The target, a bacterial dinitrogenase iron-molybdenum cofactor biosynthesis domain-containing protein (possibly one domain of it): MKVCIPVQENKGLESIAYNHFGSAPFFLIYDLESEQIKVIENEDLHHAHGMCQPLKALGGEMVDAILVGGIGAGALMKLSNQGIKAYRVANETVLKNIERLKRNELAEFSMNNSCDHHDCGH

The starting binder, a 119-residue nanobody: QVQLVESGGGLVQAGGSLRLSCAASGYIFGIFKMGWYRQAPGKERELVAGIWWSDGNTYYADSVKGRFTISRDNAKNTVYLQMNSLKPEDTAVYYCAAKFMSPGNKTYWGQGTQVTVSS

The target site comprised helical Ser80, Asn81, Gln82 and Lys102, strand residues Lys85 and Tyr87, and loop residues Met1, Leu32, Glu33, Asp64, Gly83, Ile84 and Glu108. Numbering is sequential along each chain, not by an antibody scheme. Nothing was measured: all structures and effects on binding were computed. The starting binder, the initial running best, could not be placed confidently on the target.

## Design 1

For the Lys33→Arg, Asn105→Thr variant, predicted affinity fell relative to the running best. These substitutions kept a positive charge in CDR1 and a small polar residue in CDR3. Neither binder had a reliable pose, so contacts could not explain the decline.

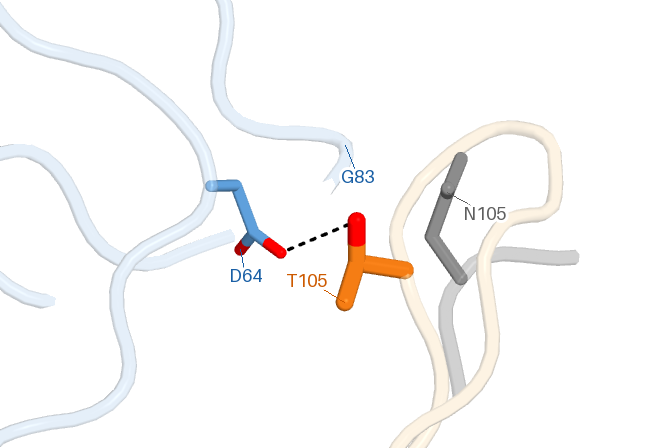
Asn105→Thr with target Asp64 and Gly83, the old binder overlaid on the new pose (old side chain gray, new orange, target residues blue). Each close-up shows one of several predicted models, with close polar atoms joined by dashes; the text counts only contacts that most of the models share.

## Design 2

The complex with the binder bearing Phe32→Ser was predicted to be about as tight as with the running best. Replacing this CDR1 ring with a small hydroxyl side chain gave only a glancing contact with target Met1. The substitution was not kept.

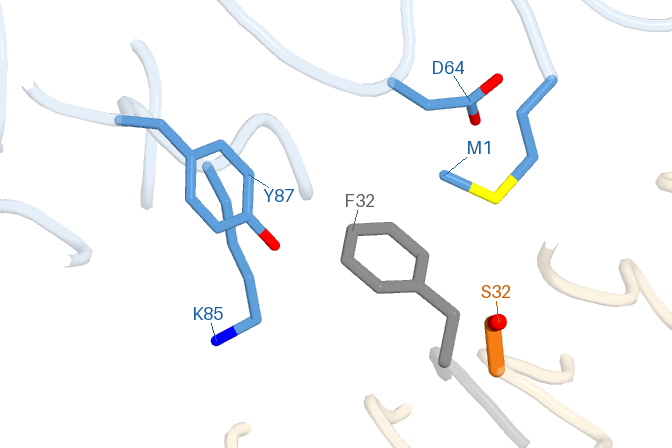
Phe32→Ser with target Met1, Asp64, Lys85 and Tyr87.

## Design 3

With the running best as the baseline, Phe32→Ile plus Lys33→Leu lowered predicted affinity. CDR1 exchanged a ring and a charge for branched hydrocarbon side chains. The pose remained uncertain, leaving the cause unresolved.

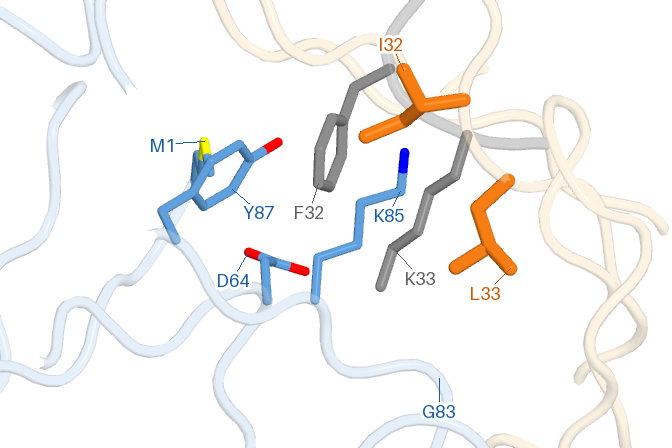
Phe32→Ile and Lys33→Leu with target Met1, Asp64, Gly83, Lys85 and Tyr87.

## Design 4

The Asp55→Leu variant, built from the running best, was predicted to be the weaker binder. Losing this CDR2 carboxylate was therefore unfavorable with leucine as the replacement, although without a dependable pose no contact could account for it.

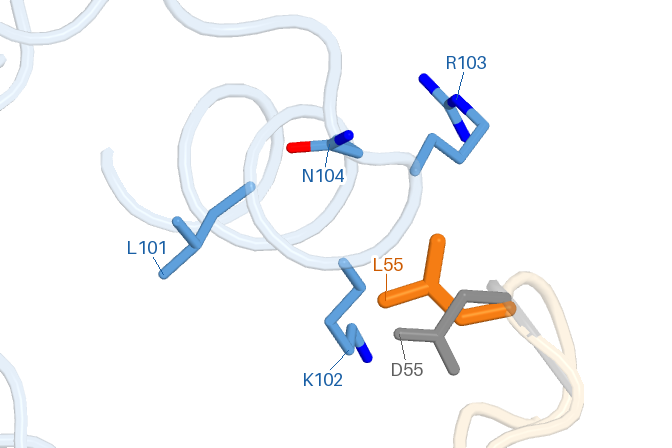
Asp55→Leu with target Leu101, Lys102, Arg103 and Asn104, the old binder overlaid on the new pose.

## Design 5

In the Phe32→Lys, Lys99→Arg mutant, computed target binding was diminished. The substitutions added a positive charge to CDR1 and retained one in CDR3. Again, no trustworthy interface emerged to explain the result.

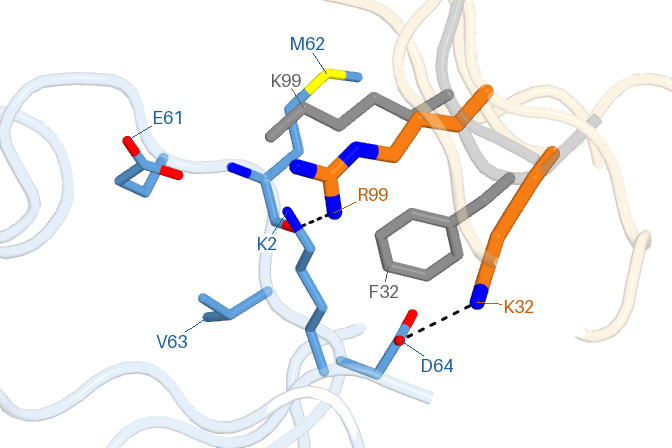
Phe32→Lys and Lys99→Arg with target Lys2, Glu61, Met62, Val63 and Asp64, the old binder overlaid on the new pose.

## Design 6

Following Lys33→Gln, Trp52→Gln and Tyr59→Ser, predicted binding was reduced. Neutral polar residues replaced a CDR1 charge and two CDR2 aromatics. The binder still had no settled position, so the effects could not be traced to contacts.

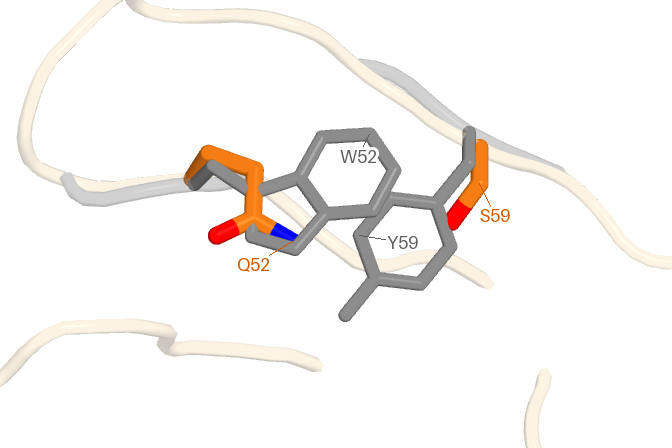
Trp52→Gln and Tyr59→Ser, the old binder overlaid on the new pose, with no target residue near enough to draw.

## Design 7

For the Asn105→Trp variant, predicted affinity rose sharply over the running best. Where the asparagine had no defined partners, the CDR3 tryptophan packed against target Met1, Leu32 and Leu101 and hydrogen-bonded to the Leu101 backbone. The broad indole probably anchored the loop on this hydrophobic patch. The gain belonged to this substitution alone, and the design became the running best.

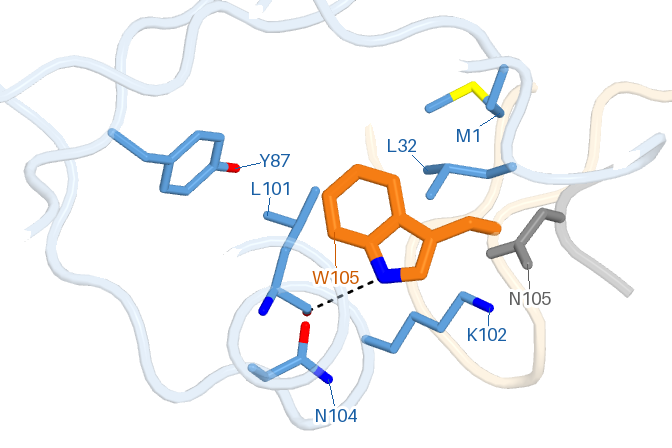
Asn105→Trp with target Met1, Leu32, Tyr87, Leu101, Lys102 and Asn104.

## Design 8

The complex with the binder bearing Lys99→Leu, Gly104→Ser and Lys106→Arg was predicted to be tighter than with the running best. All lay in CDR3. Leu99 kept the lysine's packing on target Met1 and Asp64 but gave up its salt bridge to Asp64. Arg106 packed on target Glu33, whereas the lysine had only brushed Glu33 and Met1. Position 104 made no steady contact either way, and binder Phe32 lost its contact with Met1.

Firmer contact at the acidic Glu33, or a nonpolar neighbor for Met1, may have outweighed the losses. The substitutions were not separated, and all were carried forward.

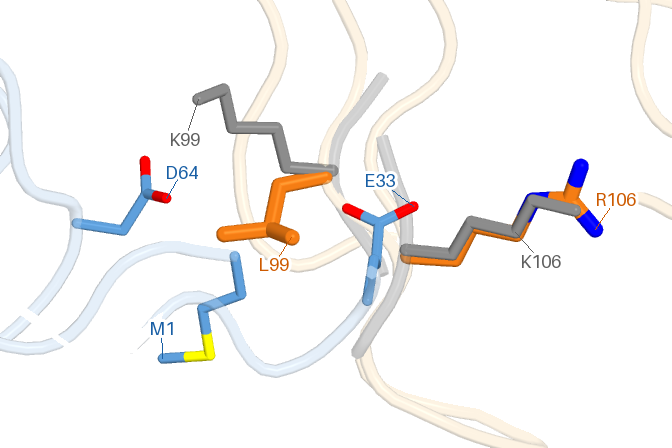
Lys99→Leu and Lys106→Arg with target Met1, Glu33 and Asp64.

## Design 9

Against the running best, Phe29→Asp with Trp52→Phe raised predicted affinity. Position 29 in CDR1 had no steady target contact before or after. In CDR2, Phe52 retained the tryptophan's packing on target Gly83, Ile84 and Lys85 and added Ser80. Binder Phe32 gained packing on target Met1, Asp64 and Tyr87, while binder Tyr37 left target Met62, and Trp105 lost its packing and hydrogen bond with target Leu101.

The smaller ring may have let CDR1 and CDR2 seat better, though Asp29 could have contributed indirectly. This design became the running best.

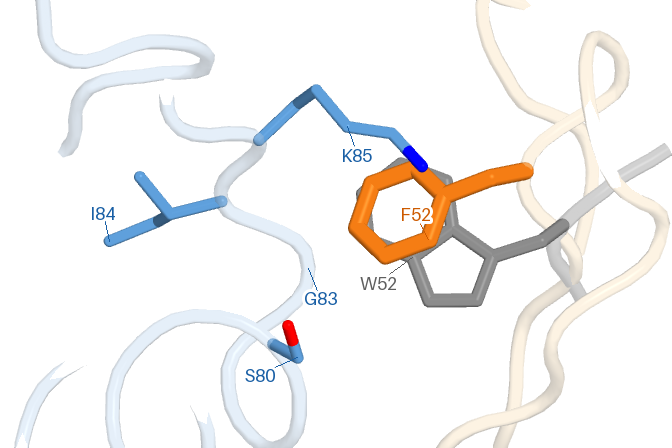
Trp52→Phe with target Ser80, Gly83, Ile84 and Lys85.

## Design 10

The Phe52→Trp, Trp105→Gly variant was predicted to bind more weakly than the running best. Trp105 had packed on target Met1, Leu32 and Lys102; glycine kept only its backbone-to-backbone hydrogen bond with Met1. Trp52 touched target Ser80, Gly83 and Lys85 but lost Ile84. Binder Phe32 also lost target Asp64 and Tyr87, and binder Ser54 lost its hydrogen bond to target Glu108. New packing of binder Met101 on target Met1 and Leu101 apparently did not compensate.

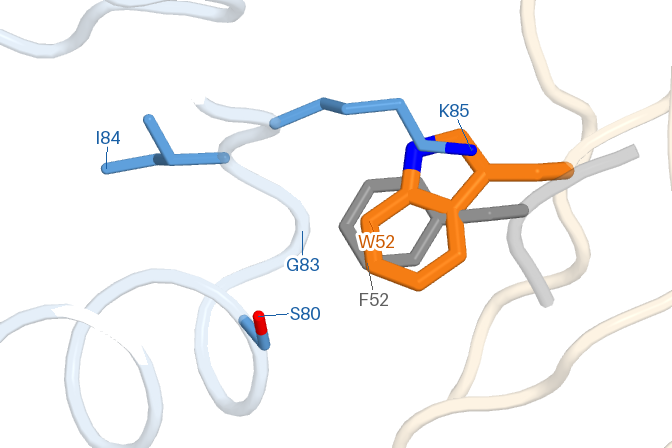
Phe52→Trp with target Ser80, Gly83, Ile84 and Lys85.

## Design 11

In the Tyr59→Val, Arg106→Lys mutant, modelled binding was greatly diminished. In the running best, Tyr59 of CDR2 lay against target Asn81, Gln82 and Gly83, and Arg106 both packed on and formed a salt bridge with target Glu33. The variant had no reliable pose. Valine may have been too short to cover the tyrosine's patch, but the lysine could also have contributed.

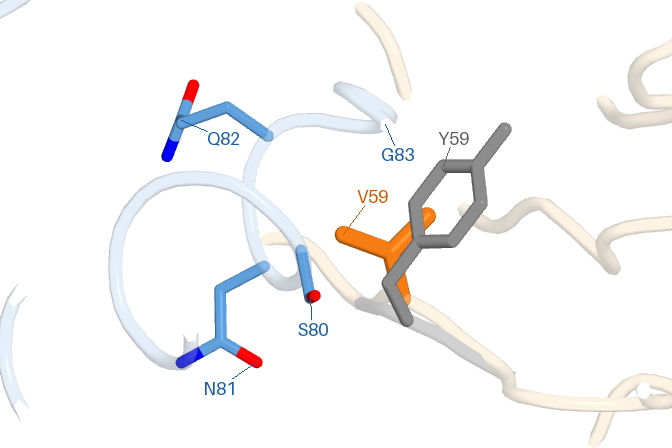
Tyr59→Val with target Ser80, Asn81, Gln82 and Gly83, the variant overlaid on the earlier pose.

## Design 12

Following Phe52→Tyr and Arg106→Lys, predicted binding was greatly reduced. Tyr52 hydrogen-bonded to the backbone of target Gly83 and still packed on Lys85, but lost the packing on Ser80, Gly83 and Ile84. Lys106 touched target Glu33 without a salt bridge, and binder Phe32 lost target Met1, Asp64 and Tyr87. Binder Tyr37 regained target Met62, and the backbone of binder Thr107 hydrogen-bonded to Glu33. The new hydrogen bonds seemed a poor exchange for the lost ring packing and charge pairing.

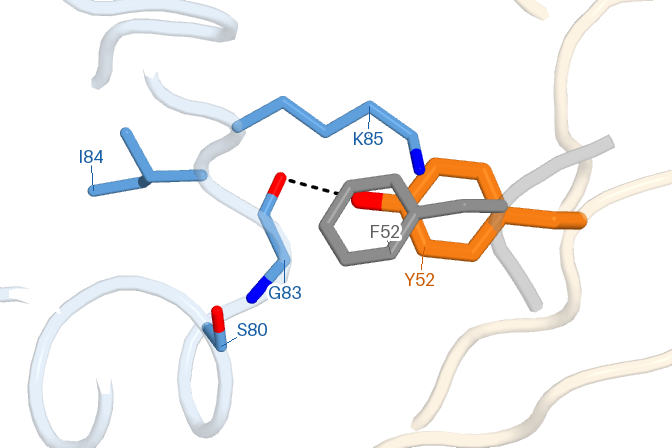
Phe52→Tyr with target Ser80, Gly83, Ile84 and Lys85.

## Design 13

For the Phe32→Leu, Phe52→Ile, Tyr59→Gln variant, predicted affinity fell steeply from the running best. The original rings had covered adjoining target patches: Phe32 on Met1, Asp64, Lys85 and Tyr87, Phe52 on Ser80 and Gly83 through Lys85, and Tyr59 on Asn81 through Gly83. Without them the pose became uncertain. Flat aromatic faces probably suited this surface better than branched or flexible chains, though no single replacement could be blamed.

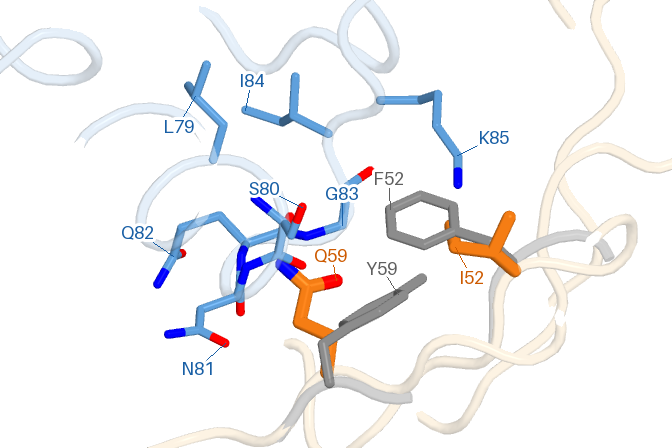
Phe52→Ile and Tyr59→Gln with target Leu79 through Lys85, the variant overlaid on the earlier pose.

## Design 14

The complex with the binder bearing Ser54→Asn, Trp105→Gln and Arg106→Lys was predicted to be looser than with the running best. Asn54 in CDR2 kept the hydrogen bond to target Glu108 and added one to Lys85. Gln105 kept the backbone bond to target Met1 and the packing on Met1, Leu32 and Lys102, and binder Met101 gained target Met1 and Leu101. Lys106, however, again touched target Glu33 without a salt bridge. That loss, or glutamine's smaller nonpolar surface, may have outweighed the additions.

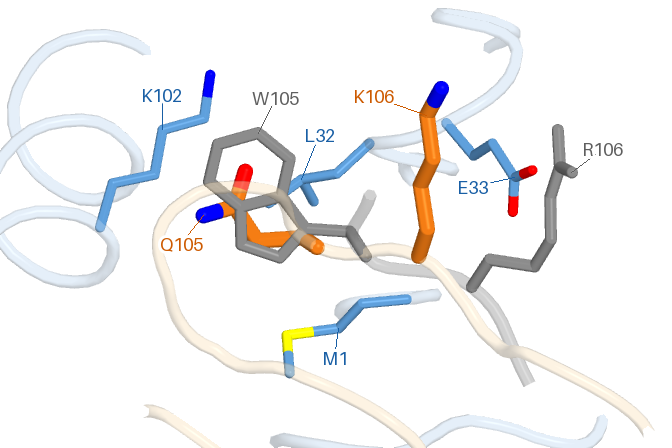
Trp105→Gln and Arg106→Lys with target Met1, Leu32, Glu33 and Lys102.

## Design 15

Relative to the running best, Phe52→Trp with Tyr59→Ser sharply lowered predicted affinity. The pose shifted. Trp52 left target Ser80 and Ile84, packing on Asp64 and Lys85 and hydrogen-bonding to the Gly83 backbone. Ser59 kept only Gly83 of the tyrosine's partners, and binder Phe32 lost target Asp64, Lys85 and Tyr87.

Binder Leu47 now packed on target Met62, while binder Asn57 and Lys65 hydrogen-bonded to the target Ser80 backbone and Gln82, respectively. These contacts apparently could not replace the original aromatic arrangement.

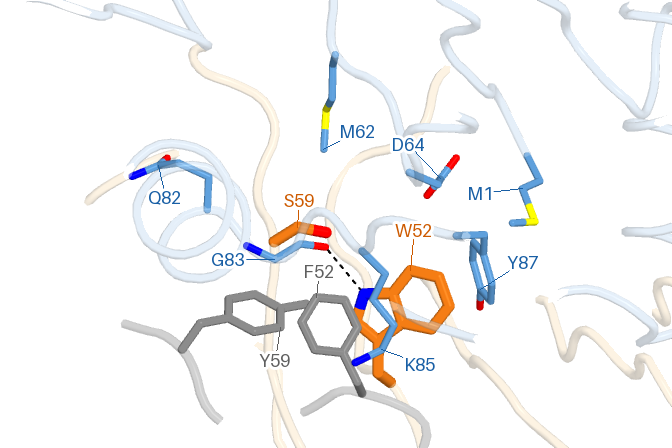
Phe52→Trp and Tyr59→Ser with target Met1, Met62, Asp64, Gln82, Gly83, Lys85 and Tyr87.

## Design 16

The Ser54→Leu, Tyr59→Arg, Trp105→Phe variant was predicted to be a much weaker binder than the running best. No dependable pose remained. Leucine's side chain could not reproduce the serine's hydrogen bond to target Glu108, arginine put a flexible charge where a ring had covered target Asn81 through Gly83, and phenylalanine offered the Met1 patch less surface. Any of these may have mattered.

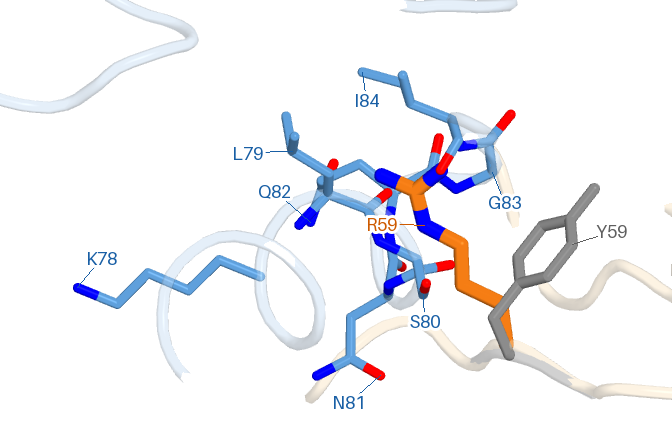
Tyr59→Arg with target Lys78 through Ile84, the variant overlaid on the earlier pose.

## The overall best design

Design 9 was best overall, with a confident modelled interface and far stronger predicted binding than the start. It carried Phe29→Asp, Trp52→Phe, Lys99→Leu, Gly104→Ser, Asn105→Trp and Lys106→Arg.

Its sequence: QVQLVESGGGLVQAGGSLRLSCAASGYIDGIFKMGWYRQAPGKERELVAGIFWSDGNTYYADSVKGRFTISRDNAKNTVYLQMNSLKPEDTAVYYCAALFMSPSWRTYWGQGTQVTVSS

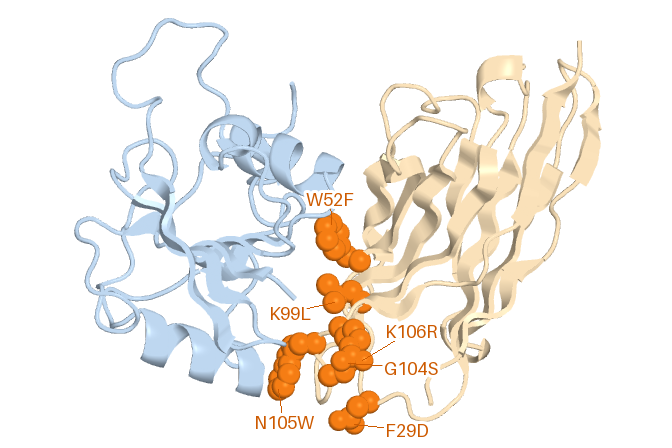
The final complex, target pale blue and binder pale orange, with side chains that differ from the start as orange spheres.

## What this target wants

The predictions favored a large hydrophobic side chain at binder position 105, against target Met1, Leu32 and Lys102; tryptophan there gave the only gain isolated to one substitution. They also favored a row of binder aromatics: Phe32 over target Met1, Asp64, Lys85 and Tyr87, Phe52 against Ser80 and Gly83 through Lys85, and Tyr59 over Asn81 through Gly83. Binder Leu99 added packing on target Met1 and Asp64, and framework Leu47 on target Gln82.

Complementary polar groups completed the favored interface. Binder Arg106 paired with target Glu33, and binder Lys33 with target Asp64 and the Gly83 backbone. Binder Asp55 paired with target Lys85 despite lying near the like-charged Glu108, to which binder Ser54 hydrogen-bonded.

The predictions disfavored leucine at 55 in the starting binder. Once the interface had formed, they disfavored designs that shrank Trp105, replaced Tyr59, put lysine at 106, or exchanged Phe52 for tryptophan, tyrosine or isoleucine. These later substitutions came in combinations, so their individual costs remained uncertain, but extra hydrogen bonds did not rescue designs that gave up aromatic packing or the Glu33 salt bridge.